Nanobody substitutions against an alkaline-shock protein

The target was an alkaline-shock protein from unclassified Chloroflexota, or possibly one domain of it.

Target sequence: MNENLGTVTIAPNVLITIARLTALAQPGVTRTATSIPGGANRLWSRSTTTTTQDGVQVTIEDGSVAVDLYVIVAQDVNMLQLGQQIQTGVTRAIQDLVGMPVKEVNVFIRDVESSTEETKPNEGSRG

Starting nanobody, numbered sequentially along the chain: EVQLVESGGGVVQPGGSLRLSCVASRIDIGSMLLAWYRQTPGNQRDWLATILPDGETNYADSVKGRFTVSRDNAKNTVYLQMNSLRPEDTALYYCRDYLNDYWGQGTLVTVSS

Predicted starting complex, target first:
């Protein structure tokens, strides 16, 4: 029998930080966006808690978490595969580190960063 | 190369307290997504608590109010203060750097009357 977490209020900053750091850890994500487009989707969530910071928007509704992530990625990444990896990683991280159910994770690739030096060899070479 | 070493486990009576330490090597513990877990024989590891780089903490309901995570960046150490211990808290306790998926070796806590 799973434990019922009830209606405990979780600080949105915890969820934002977990989502951001997990996304940044995925190979091919270079950074989160510096800003999120204002207004459009947040208006429909007025009856829930929505918090936006550092390229992450977190909505908590009835004990479940929804995450919108805005990322900038390296050139030559498989964007669909990367988006799915971010979705899976963030879902798992929230469940593993906060114990809350995740309703959805949406990944928005906002830009592609110009080529720079590769990351550390073991991280960038799929070791 | 991240290395984590847990310590502070031992035998304690019910209602007692214990403080565990997790010391990191070669990485700033203040930049980690660090979590504490425990494992009883024959079972999966259970998440207990998380501390974020900014110092925010979050706890499993089973330990909220009894366990507290803190961090001392100068000593590169995270602590788990465990109060009001119960026999069901008997387990092997691990700290984990979540993003690098590195686990310490564990420290054993036994709570028995």

All structures and effects on binding described here are computer predictions, and none was measured in a laboratory.

1. Tyr98Pro, in the nanobody's CDR3, was strongly disfavored by the calculation. The tyrosine had rested against the target's helical residues Ala93, Asp96 and Leu97 and hydrogen-bonded to that aspartate. With proline, no reliable complex was predicted, probably because it offers neither the reach of an aromatic ring nor a hydrogen-bond donor. The starting sequence remained the working design.

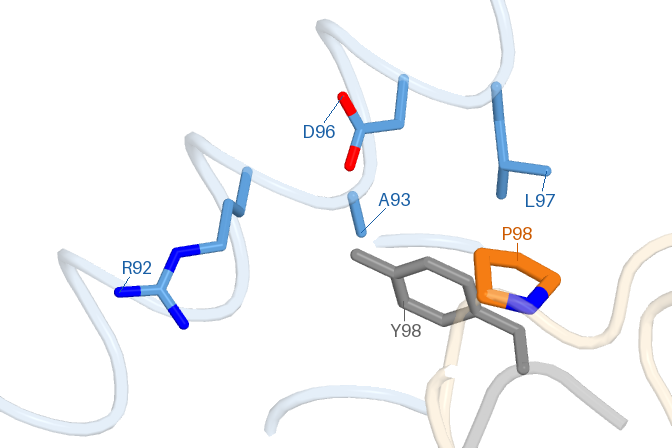
Tyr98Pro beside target Arg92, Ala93, Asp96 and Leu97, with the old side chain gray, the new one orange and target residues blue. Each close-up shows one of several predicted models, with close polar atoms joined by dashes; the text goes by what most predictions agree on, which may be fewer bonds.

2. Leu52Phe and Pro53Glu, made together in CDR2, were heavily disfavored. Leu52 had covered target Val14, Thr17 and Ile18, while Pro53 lay against target Leu21, and the new pair left the binding mode uncertain. Either a bulky ring or a charge on this largely nonpolar helix face could have been responsible.

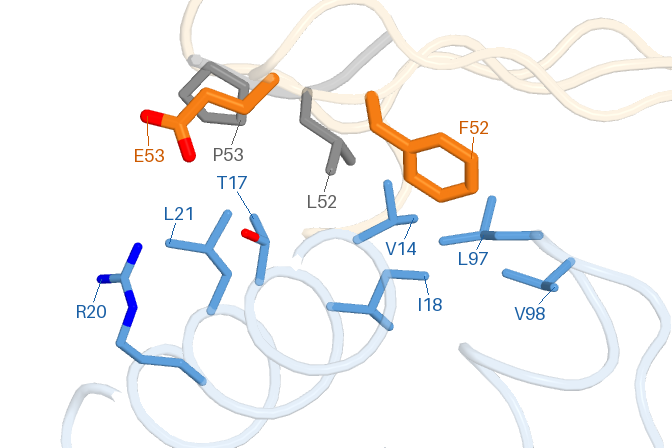
Leu52Phe and Pro53Glu near target Val14, Thr17, Ile18 and Leu21.

3. The calculation strongly disfavored Tyr98Ser and found no dependable pose for it. Serine keeps a hydroxyl but is much too short to cover target Ala93 and Leu97 as tyrosine had, which suggested that the ring itself mattered.

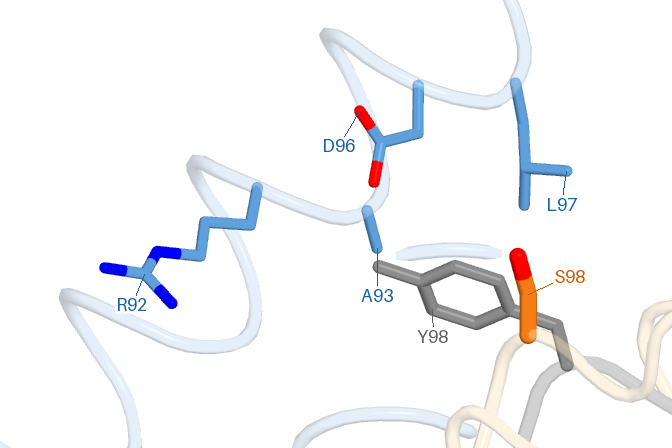
Tyr98Ser with target Arg92, Ala93, Asp96 and Leu97.

4. Leu52His was disfavored by a wide margin. Leucine's contacts with target Val14, Thr17 and Ile18 gave way to an uncertain placement of the whole nanobody. A flat, polar imidazole was presumably a poor partner for those branched side chains.

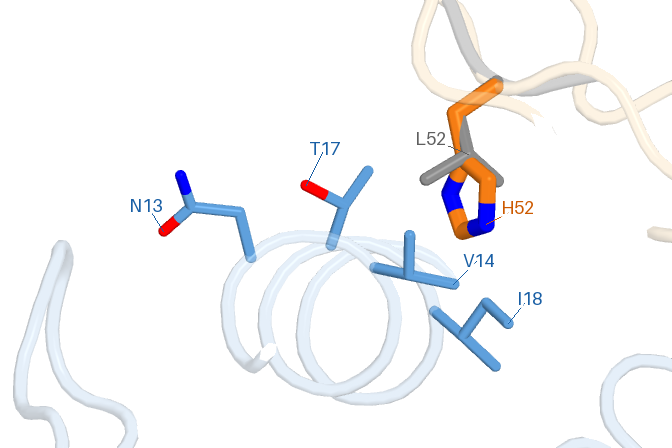
Leu52His superimposed on the earlier pose, near target Val14, Thr17 and Ile18.

5. Asp54Gly, in CDR2, was neither favored nor disfavored. The aspartate had only grazed target Thr17, and glycine made no consistent contact, so there was apparently little to lose. The working design kept Asp54.

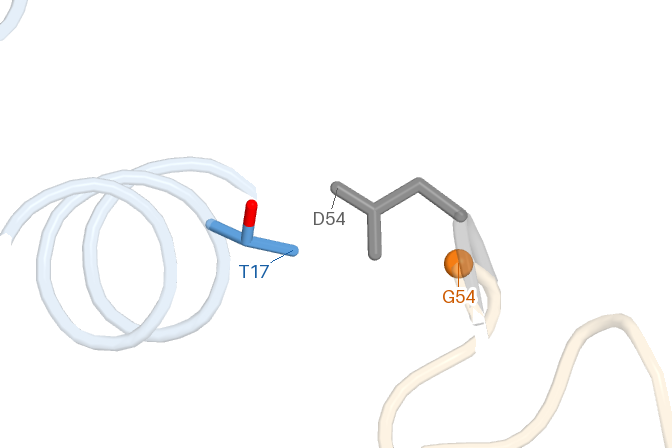
Asp54Gly next to target Thr17.

6. Combining Leu33Gly in CDR1 with Tyr98His gave a design that the calculation strongly disfavored. Leu33 had bridged two target helices, touching Ile18 and Leu21 on one and Leu97 on the other. Glycine removed that side chain while histidine shrank the ring facing target Ala93 and Asp96. No credible complex emerged, and the two effects could not be separated.

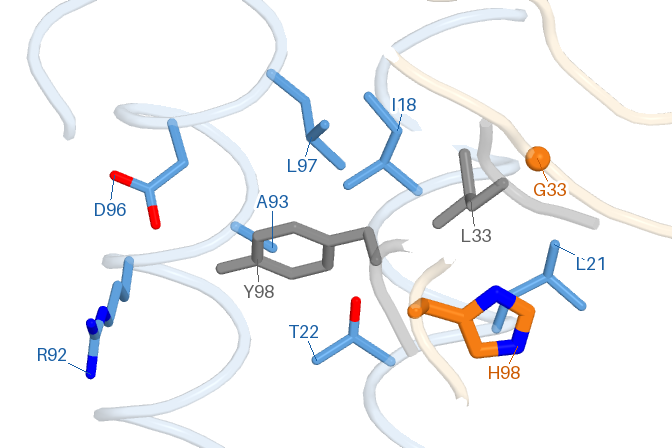
Leu33Gly and Tyr98His overlaid on the earlier pose, with target Ile18, Leu21, Ala93, Asp96 and Leu97.

7. Asn58Trp in CDR2, paired with Leu99Gly in CDR3, was also sharply disfavored. Asn58 had sat against Ile10 in a target loop, and Leu99 against target Leu21 and Thr22. The model could no longer place the nanobody with confidence, whether through crowding at 58, lost hydrophobic contact at 99, or both.

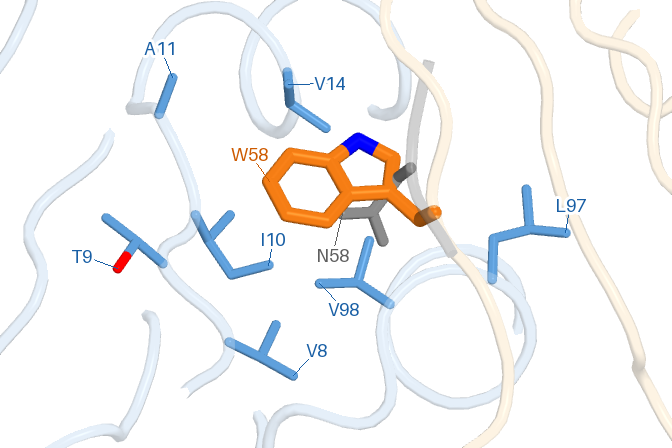
Asn58Trp near target Thr9, Ile10, Ala11 and Val14.

8. With Leu52Asp, the design was strongly disfavored and lacked a settled pose. Aspartate is close to leucine in shape, so the likely problem was chemistry: a carboxylate would have to shed water to take leucine's place against target Val14 and Ile18.

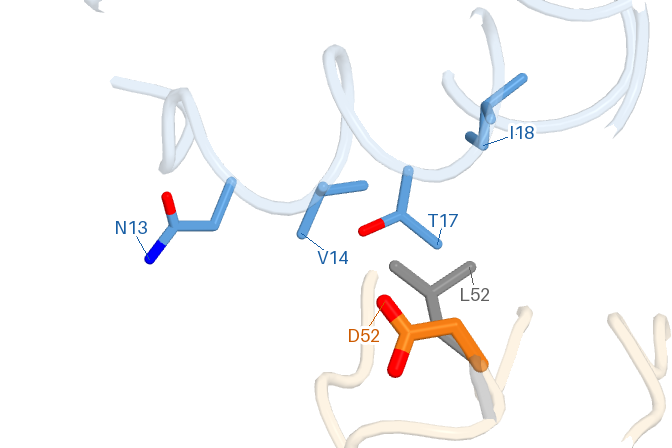
Leu52Asp placed on the earlier pose, beside target Val14, Thr17 and Ile18.

9. The calculation came out heavily against Tyr98Glu, yielding no trustworthy complex. Glutamate removed the ring that had covered target Ala93 and Leu97. It also replaced the hydrogen-bonding partner of target Asp96 with a like charge, which may have added repulsion.

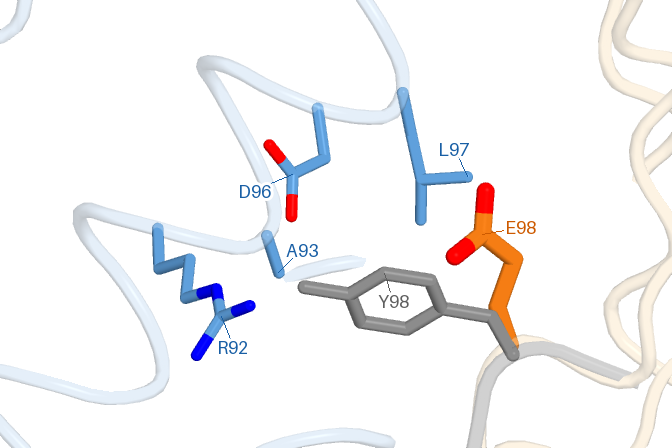
Tyr98Glu overlaid on the earlier pose, near target Arg92, Ala93, Asp96 and Leu97.

10. Arg96Val, in CDR3, left the calculation essentially indifferent and was not kept. The nanobody's arginine had only brushed the target's Asp96, and valine had no stable contact. Nanobody Leu52 also lost its contact with target Thr17, at no evident cost.

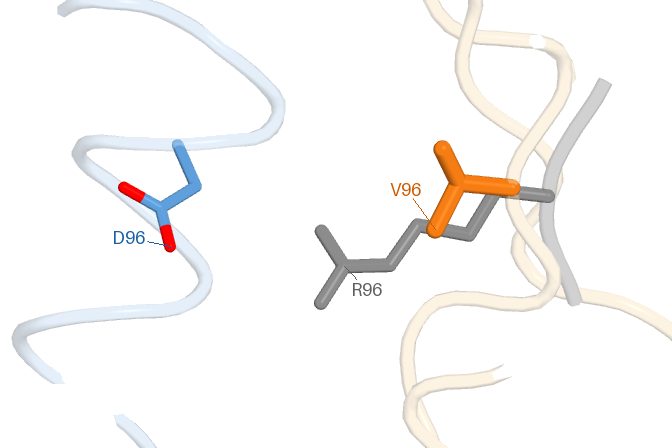
Nanobody Arg96Val opposite target Asp96.

11. Tyr98Asp was strongly disfavored, and its pose was unreliable too. Like glutamate, it traded tyrosine's packing and hydrogen bond for a negative charge near target Asp96. Since uncharged serine and proline had also fared badly, losing the large ring seemed the common cause.

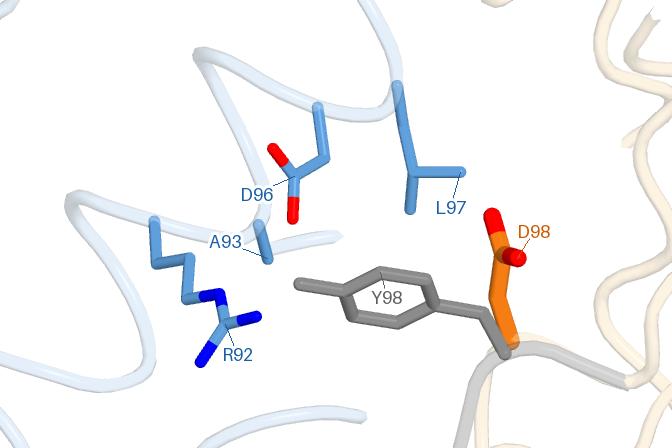
Tyr98Asp superimposed on the earlier pose, with target Arg92, Ala93, Asp96 and Leu97.

12. Tyr98Trp was favored by the calculation and became the working design. Tryptophan kept the packing against target Ala93, Asp96 and Leu97 and extended it to Arg92, although tyrosine's hydrogen bond to the aspartate was absent. Elsewhere, nanobody Glu56 gained a hydrogen bond to target Asn13. The broader ring probably covered more of the helix, suggesting that surface mattered more here than the hydroxyl.

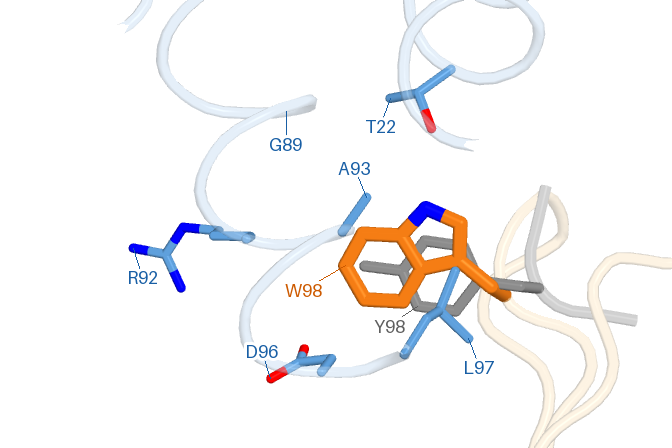
Tyr98Trp among target Thr22, Gly89, Arg92, Ala93, Asp96 and Leu97.

13. The calculation favored Leu52Val together with Thr57Leu, both in CDR2, and the pair joined Trp98 in the working design. Valine held on to target Thr17 and Ile18 but gave up Val14, which the new Leu57 touched lightly where threonine had made no lasting contact. The bond between nanobody Glu56 and target Asn13 disappeared. A compact aliphatic residue evidently fit at 52, but these contacts did not clearly explain the gain, and neither substitution could be credited alone.

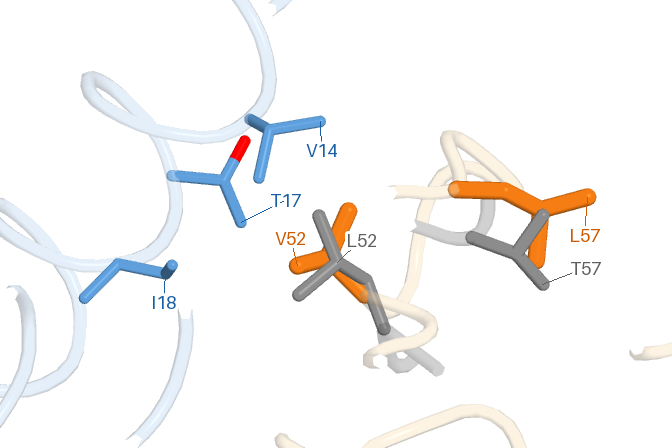
Leu52Val and Thr57Leu beside target Val14, Thr17 and Ile18.

14. Ala35Pro, in CDR1, was strongly disfavored relative to the working design. Yet proline packed against target Leu97, which alanine had scarcely reached, while nanobody Val52 gained contact with target Val14 and Glu56 with target Ala11. The contacts therefore did not account for the result. Proline lacks a backbone NH and may have disturbed the nanobody's own beta strand.

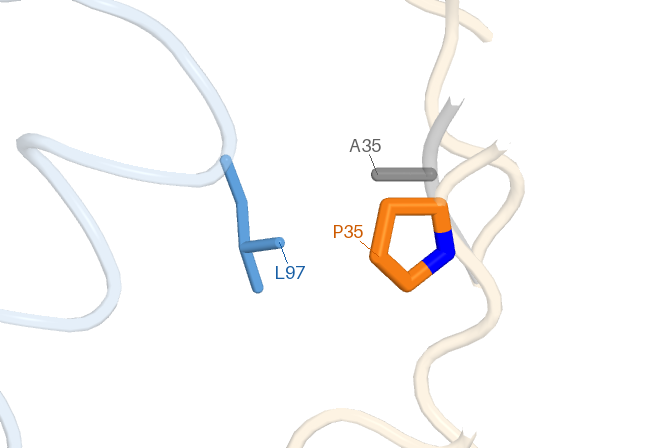
Ala35Pro next to target Leu97.

15. A design carrying Leu33Tyr and Asp54Met was heavily disfavored, with no convincing pose. Tyrosine may have been too large for leucine's place among target Ile18, Leu21 and Leu97. Asp54 had been only marginally in contact with target Thr17 and had tolerated glycine, making position 33 the likelier cause, though methionine was not tested alone.

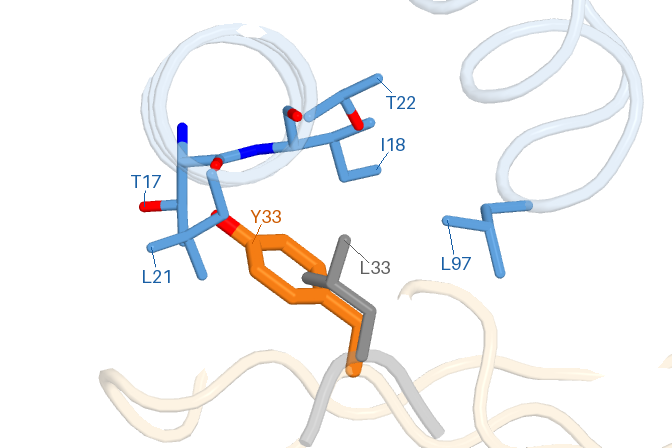
Leu33Tyr laid over the earlier pose, among target Thr17, Ile18, Leu21, Thr22 and Leu97.

16. The calculation strongly disfavored Glu56Ile in CDR2 combined with Arg96Tyr. Isoleucine lay against target Val14 just as glutamate had. In the working design, nanobody Arg96 by now formed a salt bridge with target Asp96, whereas tyrosine made no steady contact. That loss may have contributed, but valine had been tolerated there before the bridge formed, and tyrosine's bulk or the change at 56 could also have mattered.

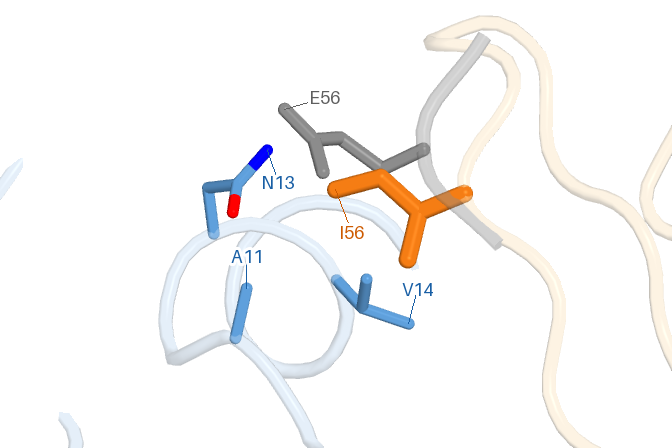
Glu56Ile near target Ala11, Asn13 and Val14.

17. Asn58Ala was favored, and it was carried into the working design. Asparagine had pressed against target Ile10, while alanine only skimmed Ile10 and Val14. The gain thus did not come from tighter packing at this position. Removing a polar amide from beside nonpolar side chains may have eased the fit.

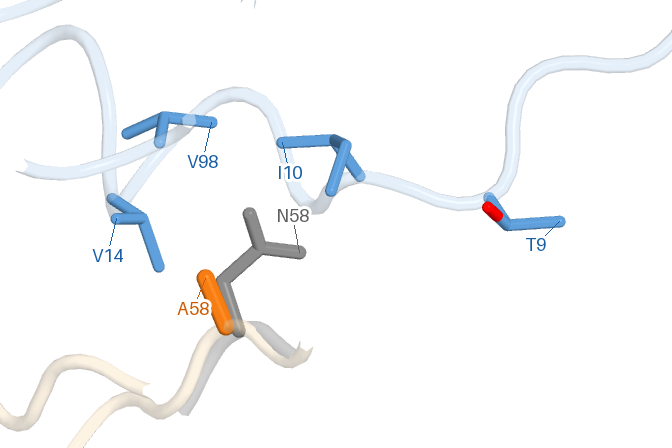
Asn58Ala with target Thr9, Ile10, Val14 and Val98.

18. Leu33Thr was disfavored by a large margin, leaving the complex poorly defined. Shorter and more polar than leucine, threonine probably could not fill the space among target Ile18, Leu21 and Leu97. As the only substitution made alone at 33, it gave the clearest evidence for keeping leucine.

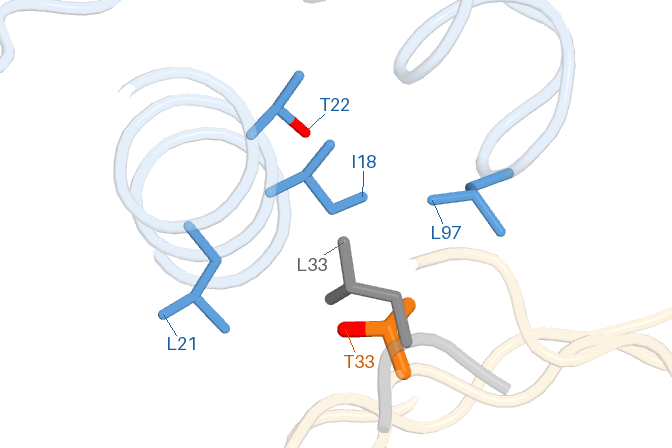
Leu33Thr overlaid on the earlier pose, near target Ile18, Leu21, Thr22 and Leu97.

The best design overall was design 17, carrying Leu52Val, Thr57Leu, Asn58Ala and Tyr98Trp. The calculation favored it strongly over the start and predicted its interface with confidence.

Final nanobody: EVQLVESGGGVVQPGGSLRLSCVASRIDIGSMLLAWYRQTPGNQRDWLATIVPDGELAYADSVKGRFTVSRDNAKNTVYLQMNSLRPEDTALYYCRDWLNDYWGQGTLVTVSS

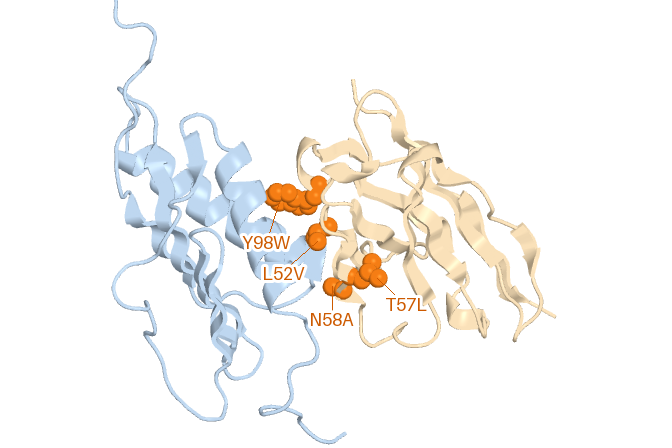
The final complex, with the target pale blue, the nanobody pale orange and side chains that differ from the start as orange spheres.

For this target, the predictions favored nonpolar coverage of two helices, one bearing Ile18 and Leu21 and the other Ala93 and Leu97. Nanobody position 98 called for a large aromatic, best of all tryptophan, which in the final model touched target Thr22, Arg92, Ala93, Asp96 and Leu97 and hydrogen-bonded to the aspartate. Position 33 suited a leucine spanning the helices, and 52 a modest aliphatic side chain against target Thr17 and Ile18. Alanine was preferred to asparagine at 58. Nanobody Pro53 and Leu99 both met target Leu21, though neither was changed alone.

Polar contacts surrounded this core in the final model. Nanobody Arg96 formed a salt bridge with target Asp96, whose backbone bonded to framework Tyr37. Nanobody Trp47 and Thr50 both packed against target Leu97 and bonded to its backbone. Nanobody Asp54 and Lys64 hydrogen-bonded to target Thr17 and Thr9, respectively, although Asp54 had been dispensable in the starting design.

The predictions argued against small or acidic residues at nanobody position 98, polar or charged ones at 52, threonine at 33 and proline at 35. Bulky rings at 33, 52, 58 and 96 also appeared only in disfavored designs, but always alongside a second substitution, so that warning was less certain.